We begin with a nanobody of 122 residues, sitting against a largely helical patch of its target, a structural protein or possibly one domain of it. Nothing here has been measured at the bench: the structures and all effects on binding are computed.

Here is the target: MAKRKLSSWCKAVRIEMIKRDWGVEELAHAVKMSREYTSSVINGRVYSAPAVKIISDTLNIEETANSLNVE

And here is the starting design: QVQLQESGGGLVQPGGSLRLSCSASGSISNILSVGWYRQALGKQRELVANIYRSGYIYYIDSVKGRFTISRDNAKNMVYLQMNSLKPEDTAVYFCNALVIDRSRGGKLEDYWGQGTQVTVSS

Co-folded model of the target and the binder:
């Protein structure tokens, strides 16, 4: 796992994955995206508003920017 | 257990239109998304369009502006309106439902219809 600072959205994603006993593969399946792209989005390596929308809907969490560490 | 049945495929000239329908029955309360895939001869099955649980819609680039996916939850129907059809759209089209199995901690299962052939040829 990369040591970059995670947004609150990325942390919320991890919490929901733990609750479901999901790895990246399971989340990628649920959102119909590649495993590599999904990993990049949820770890803040890639910014993607469409991916954030889909993942947030799938996990029923609040939609926010996934890679912003500006604050 | 979800059963899916496609209809509406056929032979059409380039520039023509078809509307595919997919009916869903069985244990449909846990559907996370419904959508359409297609498989051309000698190719792998590819996603075409999907409606997620919230109503968010995804299309692959090659069909944007030409295809419209919709659903009617009261009738448990999903539709794919295909306009401006091209020979490249020739494929077997499959309805897909992605379901979460809450009895197994949220395991994911795909259900597929039998497919309906769409052929675009002069």
């Amino acid at each position: 796992m990369a040591k970059r600072k995670l947004s609150s959205w990325c942390k919320a994603v991890r919490i929901e994955m733990i609750k479901r006993d999901w790895g990246v593969e399971e989340l990628a399946h649920a959102v119909k995206m590649s495993r590599e792209y999904t990993s990049s989005v949820i770890n803040g390596r890639v910014y993607s508003a469409p991916a954030v929308k889909i993942i947030s809907d799938t996990l029923n969490i609040e939609e926010t920017a996934n890679s912003l560490n500006v604050e | 257990q979800v059963q899916l049945q496609e209809s509406g495929g056929g032979l059409v000239q380039p520039g023509g239109s078809l509307r595919l329908s997919c009916s869903a029955s069985g244990s449909i309360s846990n559907i996370l998304s419904v959508g359409w895939y297609r498989q051309a001869l000698g190719k792998q099955r590819e996603l075409v369009a999907n409606i997620y649980r919230s109503g968010y819609i995804y299309y692959i680039d090659s069909v944007k502006g030409r295809f419209t996916i919709s659903r009617d939850n009261a009738k448990n129907m999903v539709y794919l309106q295909m306009n401006s059809l091209k020979p490249e759209d020739t494929a077997v089209y499959f309805c897909n439902a992605l379901v979460i199995d809450r009895s197994r901690g949220g395991k994911l299962e795909d259900y597929w219809g039998q497919g309906t052939q769409v052929t675009v040829s002069s």

Residues are numbered sequentially along each chain, not by an antibody scheme. In the binder's CDR2, Y52 and Y56 cover target V31, K53 and I54, while R53 and S54 hydrogen-bond to target D57. In CDR3, L98 and L108 lie over target H29 and A30, D110 hydrogen-bonds to that histidine, and the backbone of G106 bonds to target W22. Target K32 is met by binder L47, N50 and N96. This is our first parent sequence, and a variant replaces it only by doing better.

Take N96F, in CDR3: a probable impairment, and a large one. The asparagine hydrogen-bonds to target K32, and with phenylalanine there, the binder can no longer be placed with confidence. A bulky ring that cannot accept that bond presumably suits this spot poorly.

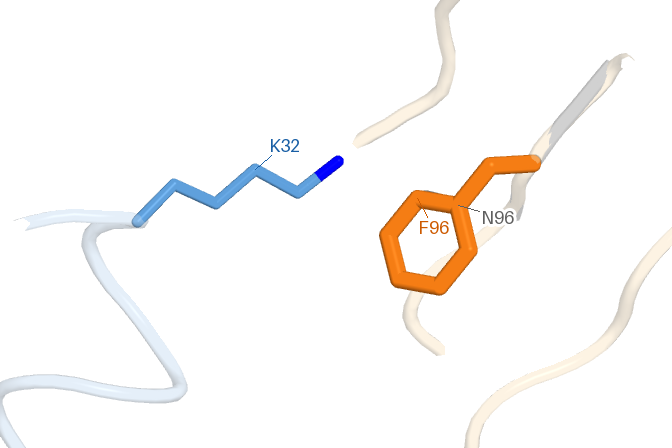
N96F beside target K32, laid onto the parent's pose, with the old side chain gray, the new one orange and the target blue. Dashes in these pictures mark polar contacts in a single prediction; the description keeps to bonds found in a majority of the models.

The Y52E variant, in CDR2, is predicted to bind the target far worse. The tyrosine does double duty, bonding to the backbone of target V31 while resting against target V31 and I54. Glutamate would bring a charge to that greasy surface and could not donate a hydrogen bond, which may be why no reliable pose emerges.

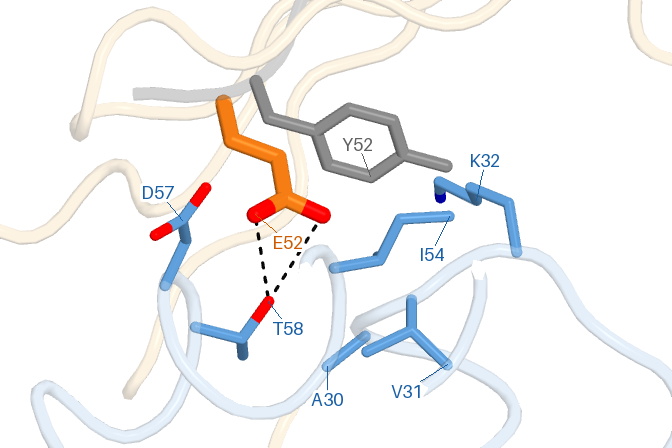
Y52E with target V31, I54 and their neighbours.

If we make S54D, also in CDR2, we expect much weaker binding. The serine hydrogen-bonds to target D57 through both its backbone and its side chain. The variant gives us no trustworthy structure to inspect, but repulsion between neighbouring carboxylates is the natural suspect.

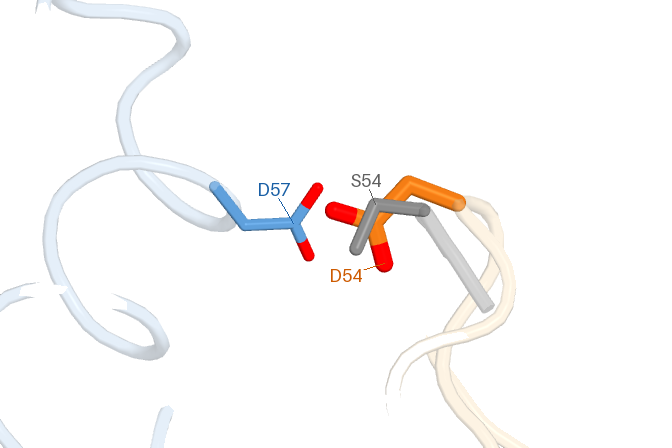
S54D beside target D57, laid onto the parent's pose.

With N50Q engineered into CDR2, the target is predicted to find the binder a far looser partner. The asparagine lies against target K32 and hydrogen-bonds to it. Glutamine offers the same amide one carbon farther out, yet the docking becomes uncertain, suggesting that reach matters here.

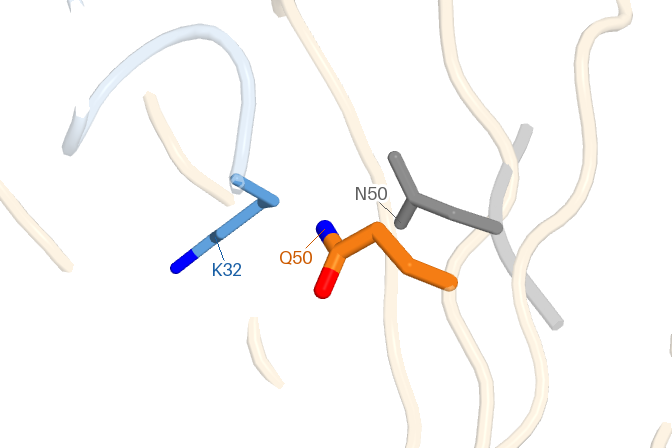
N50Q beside target K32.

Now S54Y: a probable improvement. The side-chain hydrogen bond to target D57 goes, but the backbone bond stays, and the ring lies against target D57 and N60. Elsewhere, binder Y37 replaces N50 in bonding to target K32, and binder L98 loses touch with that lysine. Binder R53 gains a bond from its backbone to target D57, though it also approaches the like charge of target R20. The broader packing plausibly outweighs the losses, and S54Y joins the parent sequence.

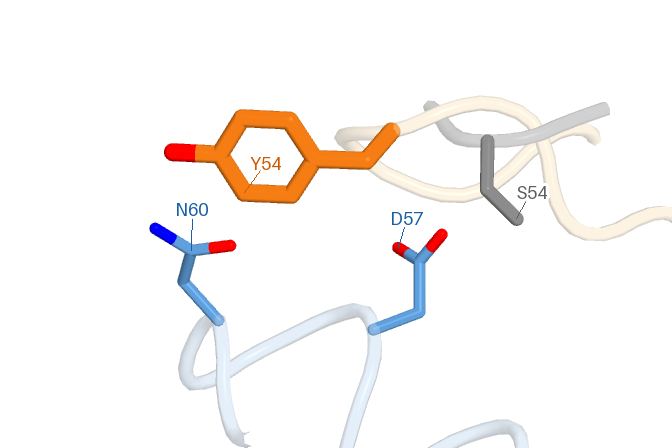
S54Y with target D57 and N60.

The L98F variant, in CDR3, binds far worse in the prediction. The leucine sits against target H29 and A30, and with phenylalanine no convincing complex forms. Both side chains are hydrophobic, so the trouble is probably the size or flat shape of the ring.

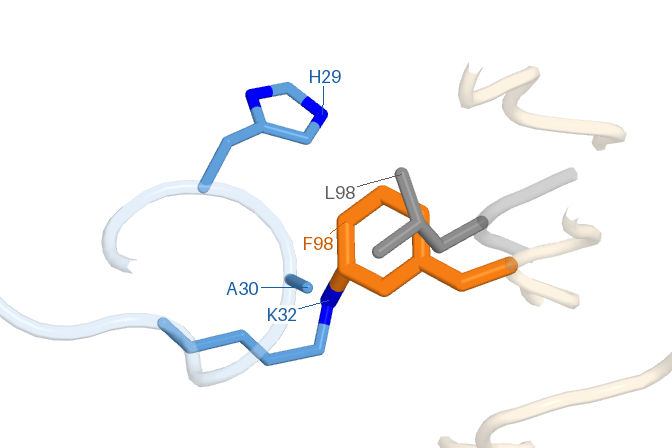
L98F with target H29, A30 and K32.

If we enlarge the new CDR2 tyrosine with Y54W, the binder is expected to hold much less strongly. Tyrosine fits against target D57 and N60, whereas tryptophan leaves the binder's position unresolved. Being aromatic is apparently not enough, and the double ring may be too big for the site.

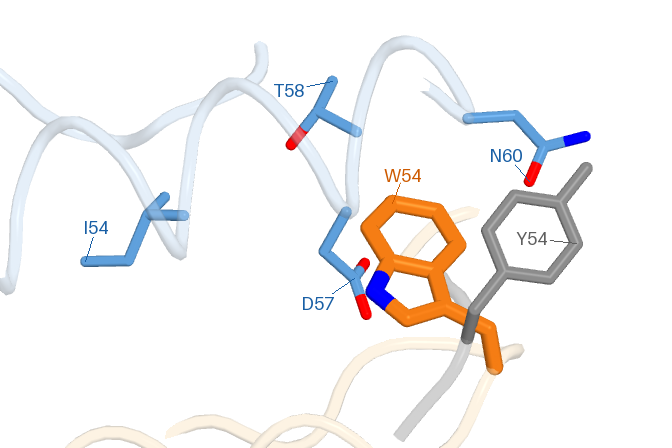
Y54W laid onto the parent's pose, with target I54, D57, T58 and N60.

Put G106R into CDR3, and the target has, by prediction, an essentially unchanged partner. In the current parent, the glycine only grazes target W22. Arginine reaches target D21 and forms a salt bridge, and binder R53 is no longer close to target R20. Why no gain? Perhaps the bridge only repays the cost of shedding water and pinning down a flexible side chain. The parent keeps its glycine.

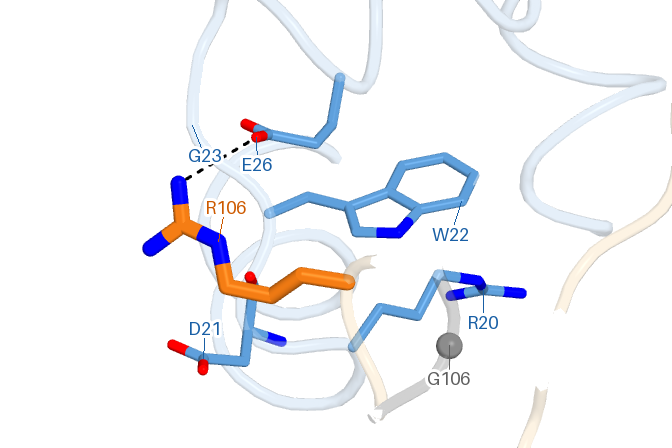
G106R with target R20, D21, W22, G23 and E26.

Next is G55F, in CDR2: a probable impairment. The glycine's backbone hydrogen-bonds to target D57, while phenylalanine loses that bond and hardly contacts the aspartate. Glycine allows backbone shapes that other residues resist, and this loop may rely on one.

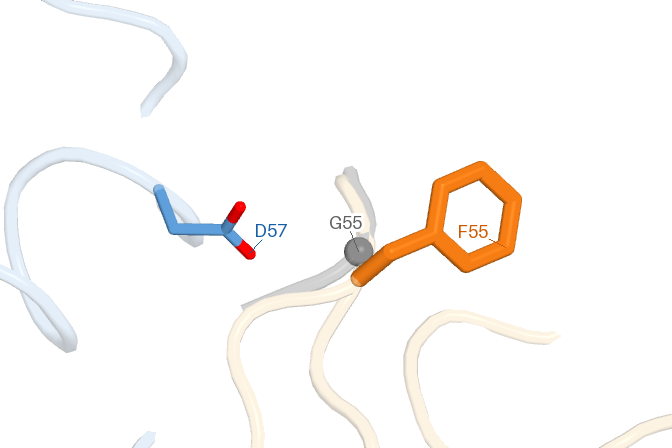
G55F beside target D57.

The D110T variant is computed to bind much worse. This CDR3 aspartate hydrogen-bonds to target H29, and with threonine there is no dependable binding arrangement. A short, branched, neutral side chain probably cannot engage the histidine as the carboxylate does.

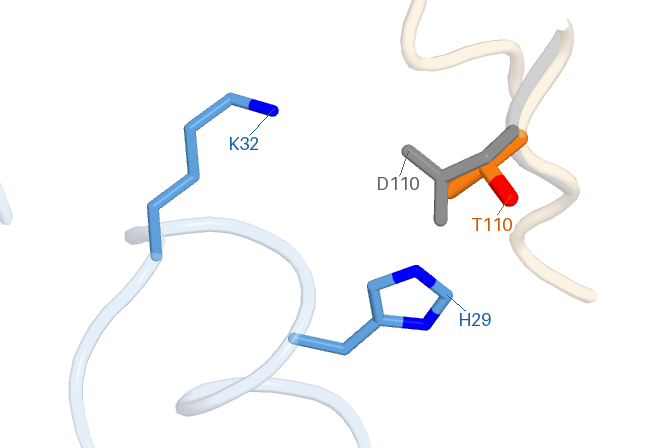
D110T laid onto the parent's pose, with target H29 and K32.

If we make N96E in CDR3, the binder is predicted to bind less strongly. That may surprise you, because the hydrogen bond to target K32 becomes a salt bridge. But the lysine's other partners shift too, with binder N50 regaining its bond and binder Y37 losing its own. Taken with the phenylalanine result, this suggests that the position suits a compact polar residue.

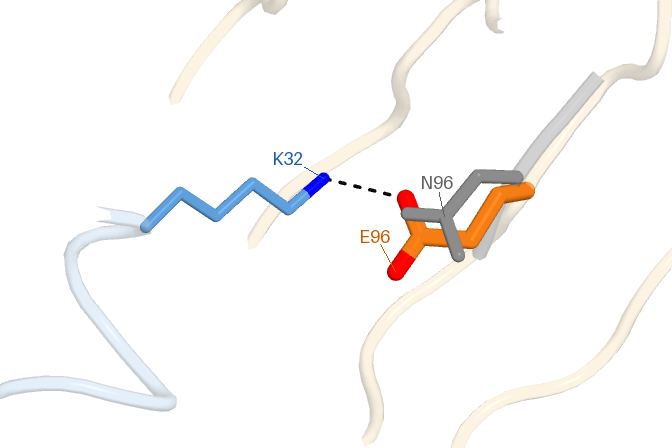
N96E beside target K32.

Build S33I into CDR1, and the target is expected to find a much looser partner. The serine only brushes target K32, yet the isoleucine variant has no well-defined placement. So faint a contact doesn't explain the loss, although crowding near the lysine is one possibility.

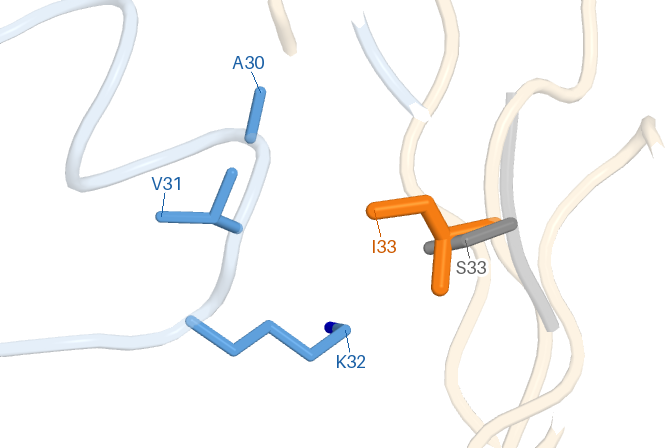
S33I laid onto the parent's pose, with target A30, V31 and K32.

Back in CDR3, D110E: a probable loss of affinity. Glutamate keeps the hydrogen bond to target H29. Around it, binder L32 gains contact with target A30, and binder N50 and L98 recover interactions with target K32 as binder Y37 lets go. These contacts give no clear reason for the decline, which is milder than with threonine.

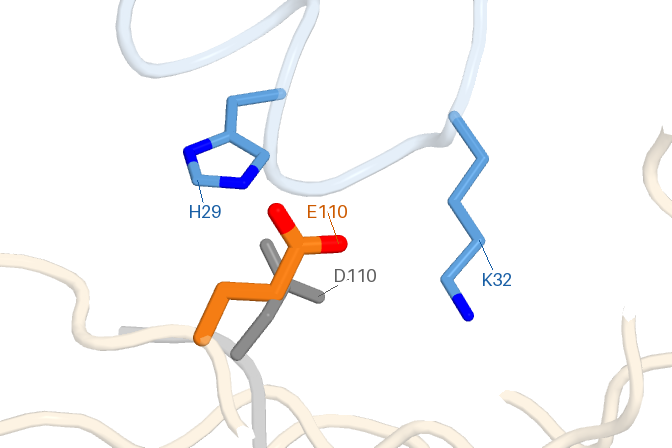
D110E with target H29 and K32.

The L108N variant is modelled as binding far worse. This CDR3 leucine nestles among target W22, E26, H29 and A30. Asparagine is similar in size but polar, and the binder finds no settled position with it. The likely lesson is that this patch needs a hydrophobic cover.

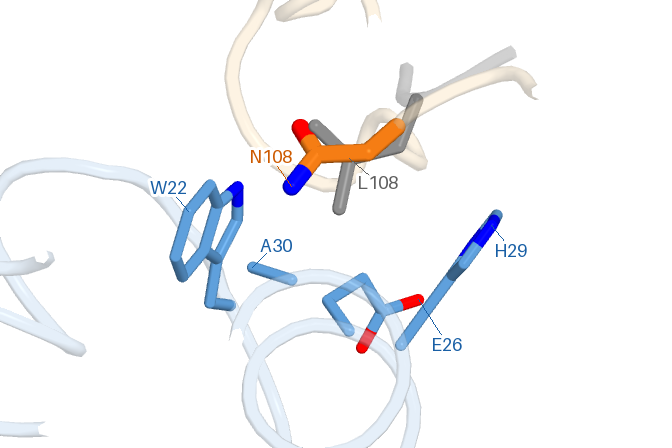
L108N laid onto the parent's pose, with target W22, E26, H29 and A30.

If we introduce G106Y in CDR3, the prediction is stronger binding. Where glycine scarcely meets target W22, tyrosine makes a backbone hydrogen bond to it and leans against target R20. Binder R53 also leaves the vicinity of target R20, but that happens with G106R too, without benefit, so the tyrosine's own contacts are the likelier cause. The parent sequence now carries S54Y/G106Y.

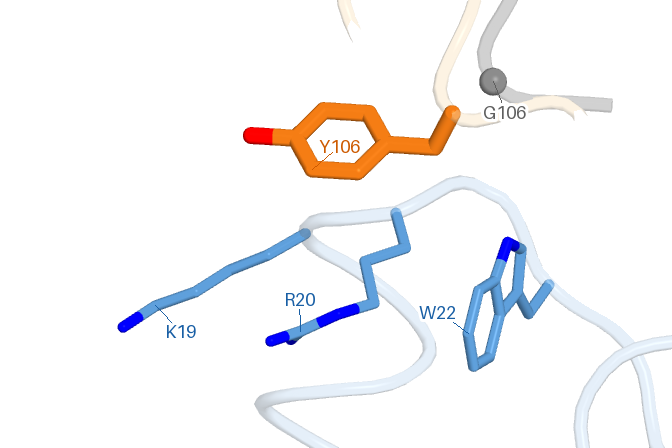
G106Y with target K19, R20 and W22.

With V34I/Y54I engineered into CDR1 and CDR2, the target is predicted to gain a tighter partner. Binder V34 has no lasting target contact, and I34 just skims target K32. At binder position 54, isoleucine gives up the backbone bond to target D57 and the contact with target N60, and settles against target K53, I54 and D57.

Meanwhile, binder S33 gains a hydrogen bond to target K32 as binder L47 loses contact with it. Binder R53 takes over from Y52 in packing against target D57, and bonds to that residue's backbone instead of through its own. The mutations arrive together, so neither can take the credit alone, and both enter the parent sequence.

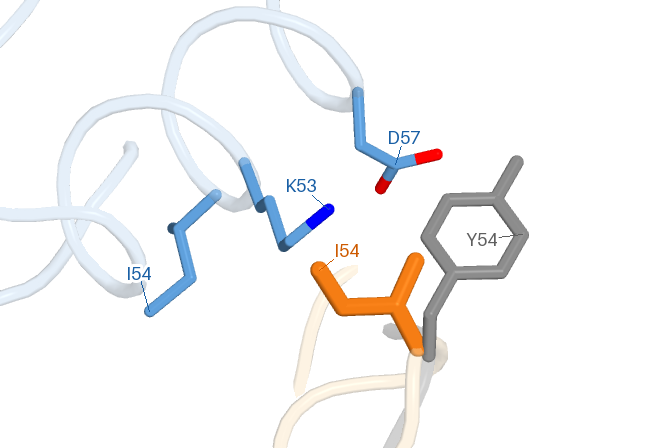
Y54I with target K53, I54 and D57, the old binder laid onto the new pose.

Then I54T in the binder's CDR2: a probable impairment, and a severe one. Threonine hydrogen-bonds to target D57 and still touches it, but loses the isoleucine's hold on target K53 and I54. Binder R53 also loses its packing and salt bridge with target D57, and binder S33 its bond to target K32. Other contacts gained at target K32 and W22 apparently fail to compensate. Since both side chains are branched, the comparison points to the value of isoleucine's larger nonpolar surface.

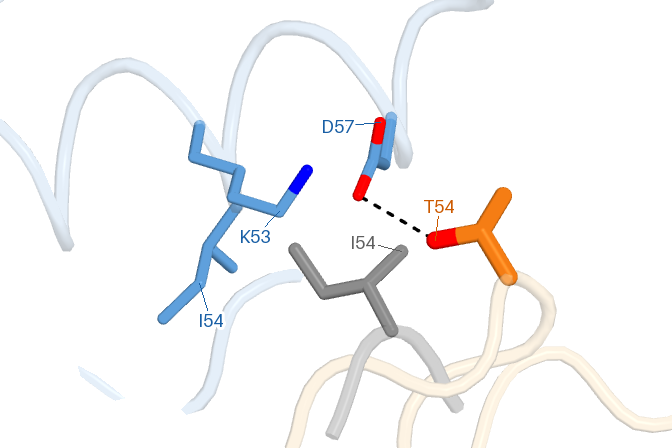
Binder mutation I54T with target K53, I54 and D57.

The K107R variant is predicted to bind about as well as the parent. Neither side chain at this CDR3 position keeps up any contact with the target, and the charge is the same, so there is little reason for a difference. The lysine stays.

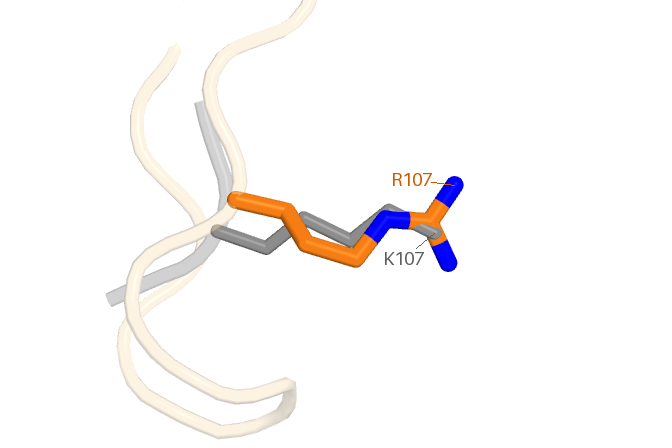
K107R, with no target residue near enough to be drawn.

The best design overall is therefore V34I/S54I/G106Y relative to the start. It is predicted to bind far better than the starting design, with moderate confidence in the modelled interface.

Here is its sequence: QVQLQESGGGLVQPGGSLRLSCSASGSISNILSIGWYRQALGKQRELVANIYRIGYIYYIDSVKGRFTISRDNAKNMVYLQMNSLKPEDTAVYFCNALVIDRSRGYKLEDYWGQGTQVTVSS

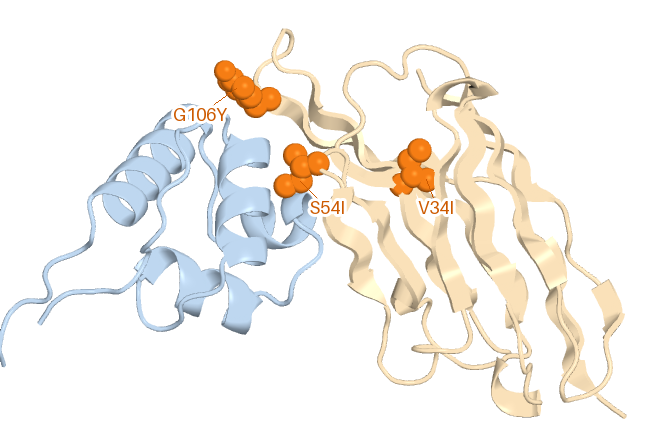
The whole final complex, with the target pale blue, the binder pale orange and the side chains that differ from the start as orange spheres.

So what does this target want from a binder? The predictions favor close-fitting, largely nonpolar side chains over its helices. In CDR2, that means Y52 against target V31 and I54, Y56 against target P50, K53 and I54, and isoleucine at binder position 54, tested in company with I34. In CDR3, it means leucines at 98 and 108 over target H29 and A30, with L108 also reaching target W22, and a tyrosine at 106 against target R20.

They also favor short polar partners, namely binder S33, N50 and N96 for target K32 and binder D110 for target H29. Near target D57, the best design keeps the positive charge of R53 and a glycine at 55.

What the predictions discourage is lengthening those short polar residues, putting phenylalanine at binder position 55, 96 or 98 or tryptophan at 54, bringing an acid to 52 or 54, and trading hydrophobic packing at 54 or 108 for a small polar group. On this surface, a new salt bridge or hydrogen bond does not by itself improve predicted binding, and the better designs are those whose side chains appear to fit in both size and shape.